# Mutating a nanobody against a Rhodobacterales monooxygenase

The target was an antibiotic biosynthesis monooxygenase from Rhodobacterales.

Target sequence: MYVVTVSLTAVAGRAAELRAVLAENAARSVADEPGCRRFDVCETEGAPGRFFLYELYDDRAAFDSHLATPHYAVFRDRSAALVQDKEVQTHVLDPR

Starting nanobody, numbered sequentially rather than by an antibody scheme: QVQLVESGGGLVQAGDSLTLSCAASGRTFLIDAMGWFRQHPGKEREFVASIIVPTGSTYYADSVKGRFTISRDDVKNMVYLQMNSLKPEDTAVYYCAADRFPTRGDYSDEYDYWGQGTQVTVSS

All structures and outcomes described here were computed predictions, not laboratory measurements.

## Step 1: P54A+Y59G+R100N

With P54A+Y59G+R100N, the nanobody was predicted to bind far worse, and the starting design remained the parent sequence. In its CDR2 loop, Pro54 had rested against target Val88 and Tyr59 had hydrogen-bonded to target Asp64. In CDR3, Arg100 had bonded to the target backbone at Ala80 and Val83. The variant could not be placed reliably. Shortening all three side chains plausibly removed too much support, though no single mutation could be blamed.

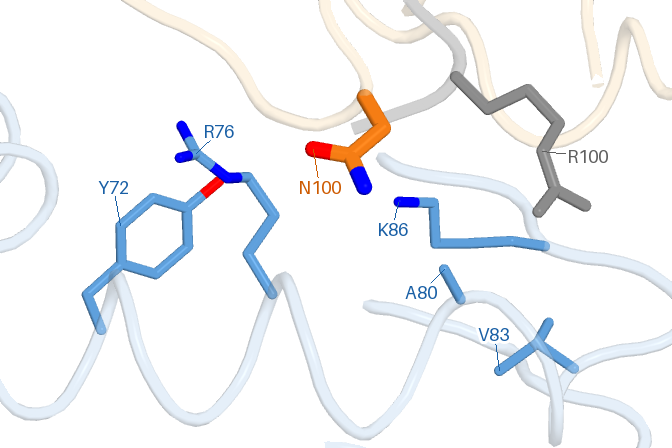
R100N near target Ala80, Val83 and Lys86, with the old side chain in gray, the new one in orange and target residues in blue. Throughout, dashed lines are the polar contacts of just the one model drawn; the text goes by what most predictions agree on, which may be fewer bonds.

## Step 2: P54V+R100L+F101W

The calculation was about neutral on P54V+R100L+F101W, so the parent sequence stayed. Binder Val54 extended its contact along the target strand from Val88 to Thr90. The larger ring of Trp101 reached target Val6 and Leu8 and hydrogen-bonded to Ser79. Leu100 kept a backbone bond to target Lys86 but could not make arginine's side-chain bonds. Gains and losses may have cancelled.

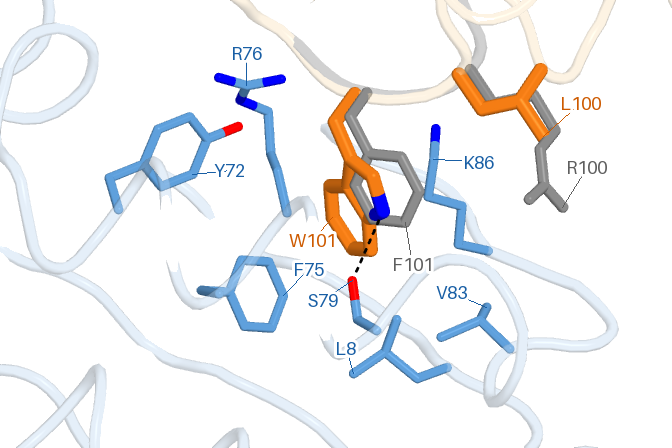
F101W and R100L beside target Leu8, Phe75, Arg76, Ser79 and Lys86.

## Step 3: V53R+P54V

V53R+P54V was strongly disfavored by the calculation and was discarded. In CDR2, Val53 had made no consistent contact, while Pro54 had touched target Val88 and formed a backbone hydrogen bond to Thr90. No dependable binding arrangement emerged for the variant, so its contacts could not explain the drop.

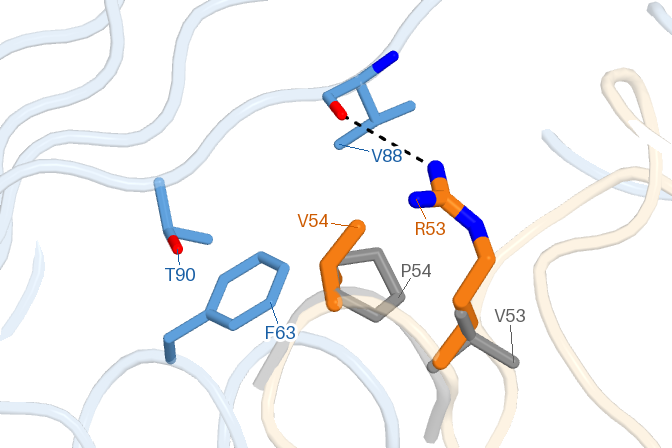
P54V and V53R near target Phe63, Val88 and Thr90.

## Step 4: P54V+T55S+D106L

The modelled interaction got stronger with P54V+T55S+D106L, which became the parent sequence. Binder Val54 kept the backbone bond to target Thr90 and now lay against both Val88 and Thr90, a reasonable fit for a branched side chain on a strand. Ser55 held on to target Arg60 and Phe63 but lost Tyr2. In CDR3, Leu106 had no lasting contact, like the aspartate before it, although nearby Arg104 now met target Ala68. The benefit could not be assigned to one mutation.

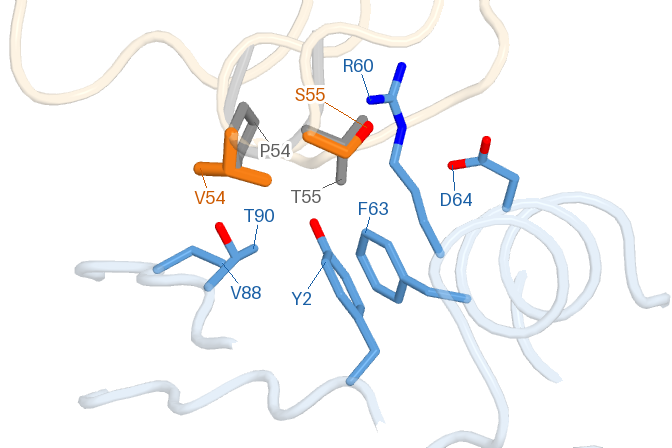
T55S and P54V with target Tyr2, Arg60, Phe63, Val88 and Thr90.

## Step 5: V53R+R100L+F101W

Adding V53R+R100L+F101W left predicted binding about the same, and the mutations were not kept. Binder Arg53 reached the backbone of target Val88, Trp101 added contact with target Leu8 and a hydrogen bond to Ser79, and binder Leu30 gained a backbone bond to target Lys86. Against this, Arg100's bonds to target Ala80 and Val83 disappeared. New contacts alone did not guarantee a better prediction.

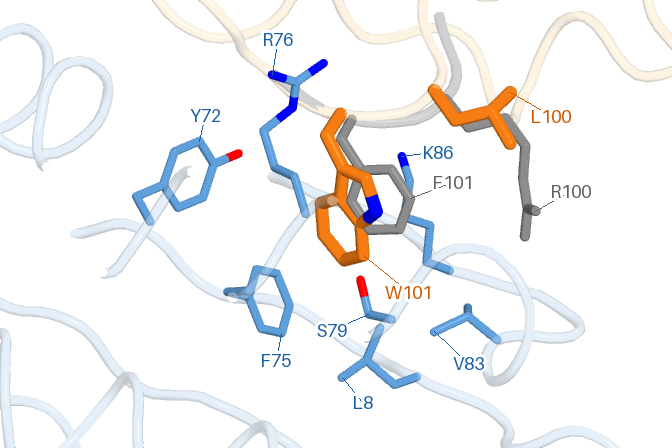
F101W and R100L among target Leu8, Phe75, Ser79, Val83 and Lys86.

## Step 6: S57N+P102G+D109E

S57N+P102G+D109E made the modelled interaction far weaker and was dropped. Binder Ser57 had hydrogen-bonded to target Asp64, and Asp109 had only grazed target Arg76. Pro102 had leaned on target Leu67 while its backbone bonded to Tyr72. Replacing rigid proline with flexible glycine may have loosened CDR3, but the variant had no trustworthy placement with which to check this.

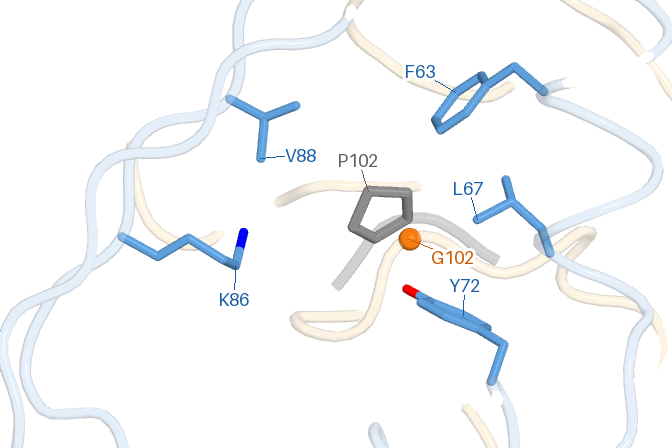
P102G, with the variant laid onto the earlier design's pose, near target Phe63, Leu67 and Tyr72.

## Step 7: R100L+F101W

R100L+F101W was predicted to bind better and entered the parent sequence. Binder Trp101 kept contact with target Phe75, Arg76 and Lys86, and traded Ser79 and Ala80 for Leu8 and Val83. Its larger ring plausibly filled this partly hydrophobic space between helix and strands more fully. Leu100 retained the backbone bond to target Lys86, binder Leu30 gained another, and Thr103 settled against target Arg76.

This variant differed from that of step 5 only in lacking V53R, so Arg53 had apparently offset the pair's benefit in that background.

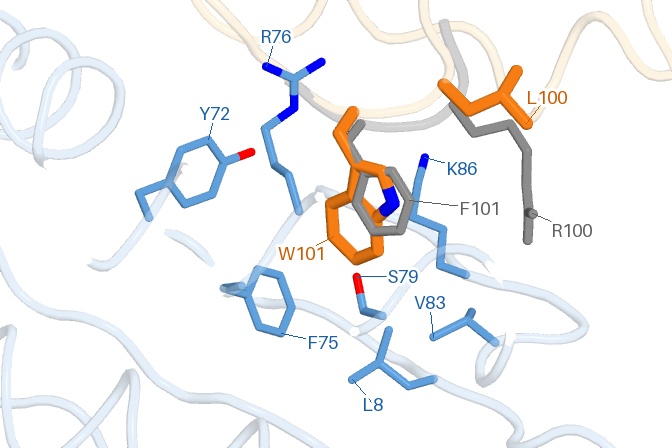
F101W and R100L with target Leu8, Phe75, Arg76, Val83 and Lys86.

## Step 8: S55D+D99P

The calculation strongly disfavored S55D+D99P, leaving the parent sequence unchanged. Binder Asp55 formed a salt bridge with target Arg60, but gave up serine's backbone bond to it and the contact with Phe63. In CDR3, Pro99 lost aspartate's salt bridge to target Arg76. The nanobody shifted, gaining some contact with target Val6 and Lys86 while breaking others, including the bridge from binder Arg27 to target Asp85. One new charge pair seemed poor compensation for the rearrangement.

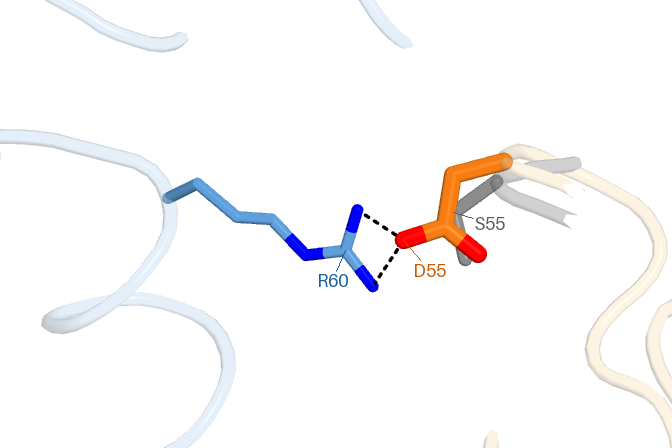
S55D beside target Arg60, with the old binder laid onto the new pose.

## Step 9: F29W+D32E+V54T

A variant carrying F29W+D32E+V54T was predicted to bind far worse and was set aside. In CDR1, Phe29 had brushed target Asp85 and Asp32 had formed a salt bridge with target Lys86. Val54 had nestled among target Phe63, Val88 and Thr90. Extra bulk in CDR1 or a hydroxyl in that largely nonpolar patch could have hurt, but the new complex was too uncertain to tell.

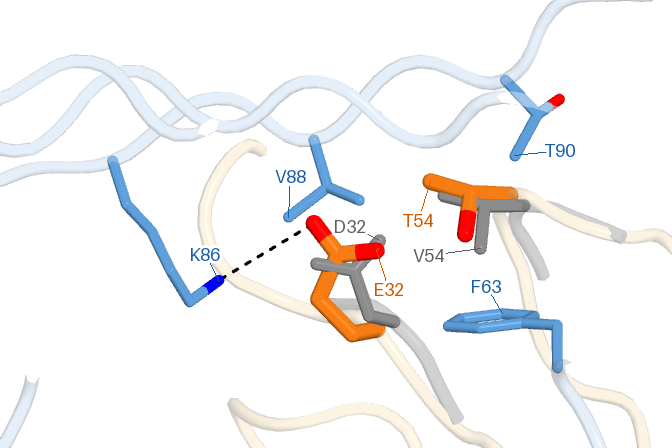
V54T and D32E near target Phe63, Lys86, Val88 and Thr90.

## Step 10: I52N+L100Y

With I52N+L100Y the modelled interaction got weaker, and neither mutation was retained. Binder Ile52 had made a hydrophobic contact with target Leu67, whereas polar Asn52 merely skimmed that helix. Tyr100 offered the same backbone bond to target Lys86 as leucine, with nothing added by its ring. Binder Val54 also parted from target Phe63, and Thr103 from target Arg76, suggesting a looser fit in both loops.

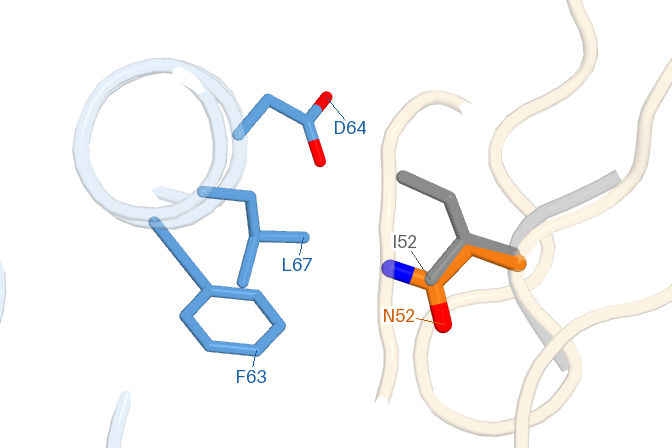
I52N facing target Phe63, Asp64 and Leu67.

## Step 11: V53R+S55T+L100I

V53R+S55T+L100I was favored by the calculation and became the parent sequence. Binder Arg53 hydrogen-bonded to the backbone of target Val88, and Ile100 pressed against target Lys86 while keeping its backbone bond. The restored Thr55 still bonded to target Arg60 and touched Phe63. Binder Arg27, Leu30 and Val54 gained contacts with target Gln84, Asp85 and Gln89, respectively.

Closer engagement of this strand apparently outweighed the loss of binder Asp32's salt bridge and Ile52's hydrophobic contact. Since Arg53 had not helped earlier, any benefit from it probably depended on the accompanying mutations.

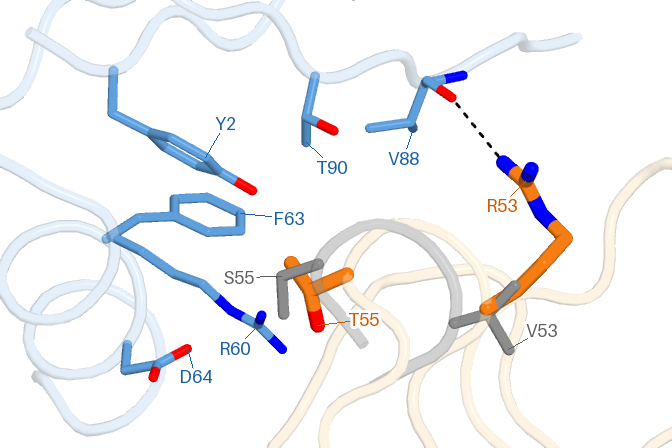
S55T and V53R with target Arg60, Phe63, Val88 and Thr90.

## Step 12: T103G+R104V+D112Y

The CDR3 mutations T103G+R104V+D112Y gave a variant predicted to bind worse, and it was not kept. Gly103 lost threonine's contact with target Arg76, while Val104 preserved contact with target Ala68 and Tyr112 came to rest on target Ala80. In CDR2, Val54 drew away from target Gln89 and Thr90. Changes in one loop thus seemed to disturb the seating of another.

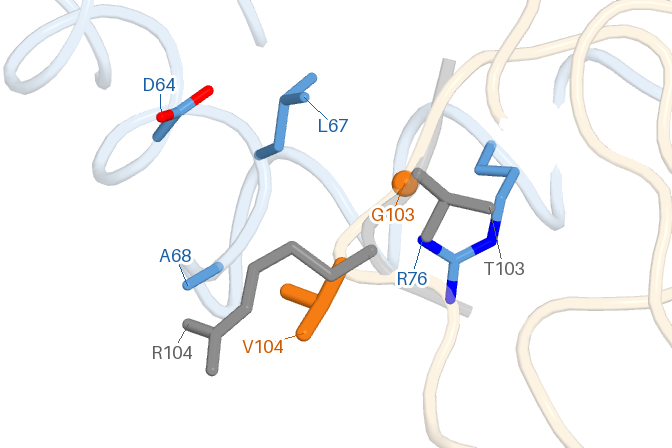
R104V and T103G near target Leu67, Ala68 and Arg76.

## Step 13: L30I+T55S+G56L

The modelled interaction became far weaker with L30I+T55S+G56L, so the parent sequence stood. Binder Ile30 kept the backbone bond to target Lys86, but its packing moved from Asp85 to Lys86. Ser55 lost target Phe63, and Leu56, like glycine, hardly reached target Arg60. These modest changes did not explain so large a drop, especially as Ser55 had been tolerated before. Gly56 may have allowed a CDR2 backbone shape that leucine could not easily adopt.

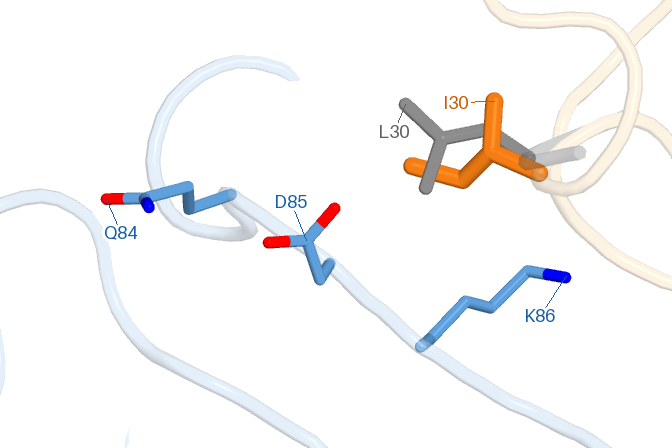
L30I alongside target Gln84, Asp85 and Lys86.

## Step 14: V54A+I100L+W101F

V54A+I100L+W101F was heavily disfavored by the calculation and was rejected. Binder Ala54 made a backbone bond to target Thr90 but lost valine's packing along the strand. Leu100 kept only its backbone bond to target Lys86, and Phe101 no longer reached target Val6, Leu8 or Ser79. All three positions gave up side-chain contact, which probably accounted for the decline, though their shares could not be separated.

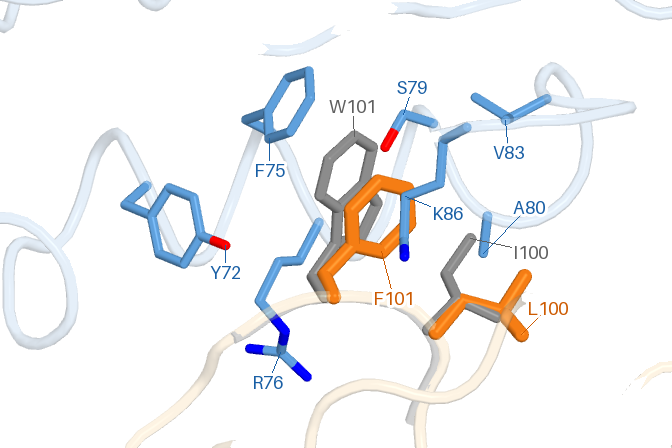
W101F and I100L among target Phe75, Arg76, Ser79 and Lys86.

## Step 15: T103E+E110H

With T103E+E110H, the nanobody was predicted to bind far worse, and the parent sequence was retained. Binder Glu110 had held target Arg76 through a salt bridge, a backbone hydrogen bond and close packing. His110 still touched and hydrogen-bonded to it, while the salt bridge passed to Glu103. Binder Asp32 also regained its bridge to target Lys86. The contacts gave no clear reason for the drop, although the location of the negative charge may have mattered.

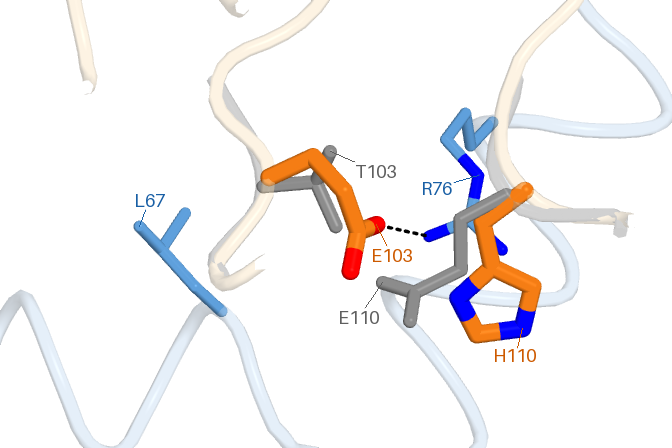
E110H and T103E with target Leu67 and Arg76.

## Step 16: D99A+R104P+Y107K

D99A+R104P+Y107K left the modelled interaction essentially unchanged and was not adopted. Binder positions 99 and 107 had little or no target contact before or after, and Pro104 sat against target Leu67 where arginine had met Ala68. Binder Asp32 recovered its salt bridge, while Val54 and Glu110 each gave up some contact. These CDR3 positions appeared fairly tolerant, at least of this combination.

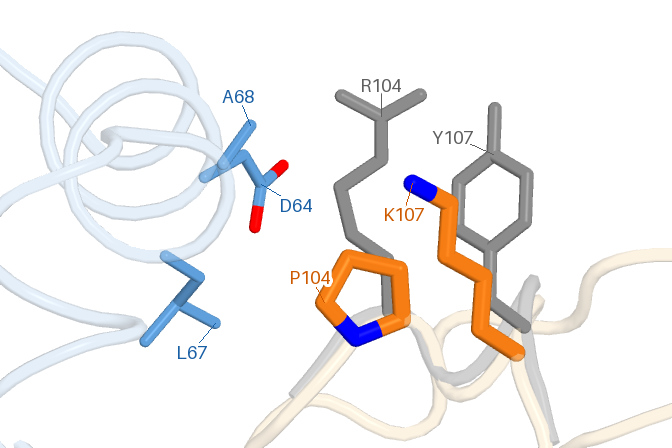
R104P and Y107K near target Asp64, Leu67 and Ala68.

## The resulting design

The best design came from step 11 and was predicted to bind far better than the start, with moderate confidence in its modelled interface. It carried V53R+P54V+R100I+F101W+D106L, position 55 having returned to threonine.

Final sequence: QVQLVESGGGLVQAGDSLTLSCAASGRTFLIDAMGWFRQHPGKEREFVASIIRVTGSTYYADSVKGRFTISRDDVKNMVYLQMNSLKPEDTAVYYCAADIWPTRGLYSDEYDYWGQGTQVTVSS

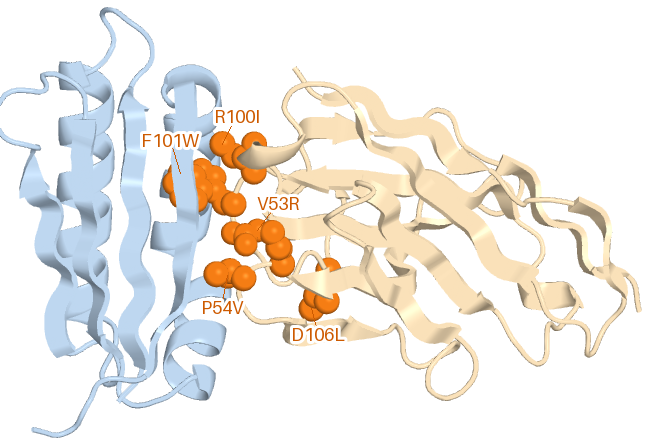
The whole final complex, with the target in pale blue, the binder in pale orange and side chains that differ from the start as orange spheres.

## What the predictions favored

The predictions favored a binder that followed the target strand from Gln84 to Thr90 with all three loops. Binder Arg27 supplied a positive charge for target Asp85, with hydrophobic Phe29 and Leu30 alongside. Branched, nonpolar Ile100 and Val54 covered target Lys86 and Val88 to Thr90. Arg53 could reach the strand's backbone, but its value depended on context.

Toward the target's helices, the preferred binder had a large aromatic Trp101 between target Phe75 and Leu8, a rigid Pro102 against target Leu67, and neutral Thr103 with acidic Glu110 at target Arg76. Small, uncharged residues at binder positions 55 to 57 suited the surface around target Arg60.

Combinations that shrank binder residues 54 or 101, put glycine at 102 or 103, added bulk at 56, or introduced acids at 55 or 103 were disfavored, even when a new salt bridge formed. Because every step changed several residues, these preferences for single positions remained inferences.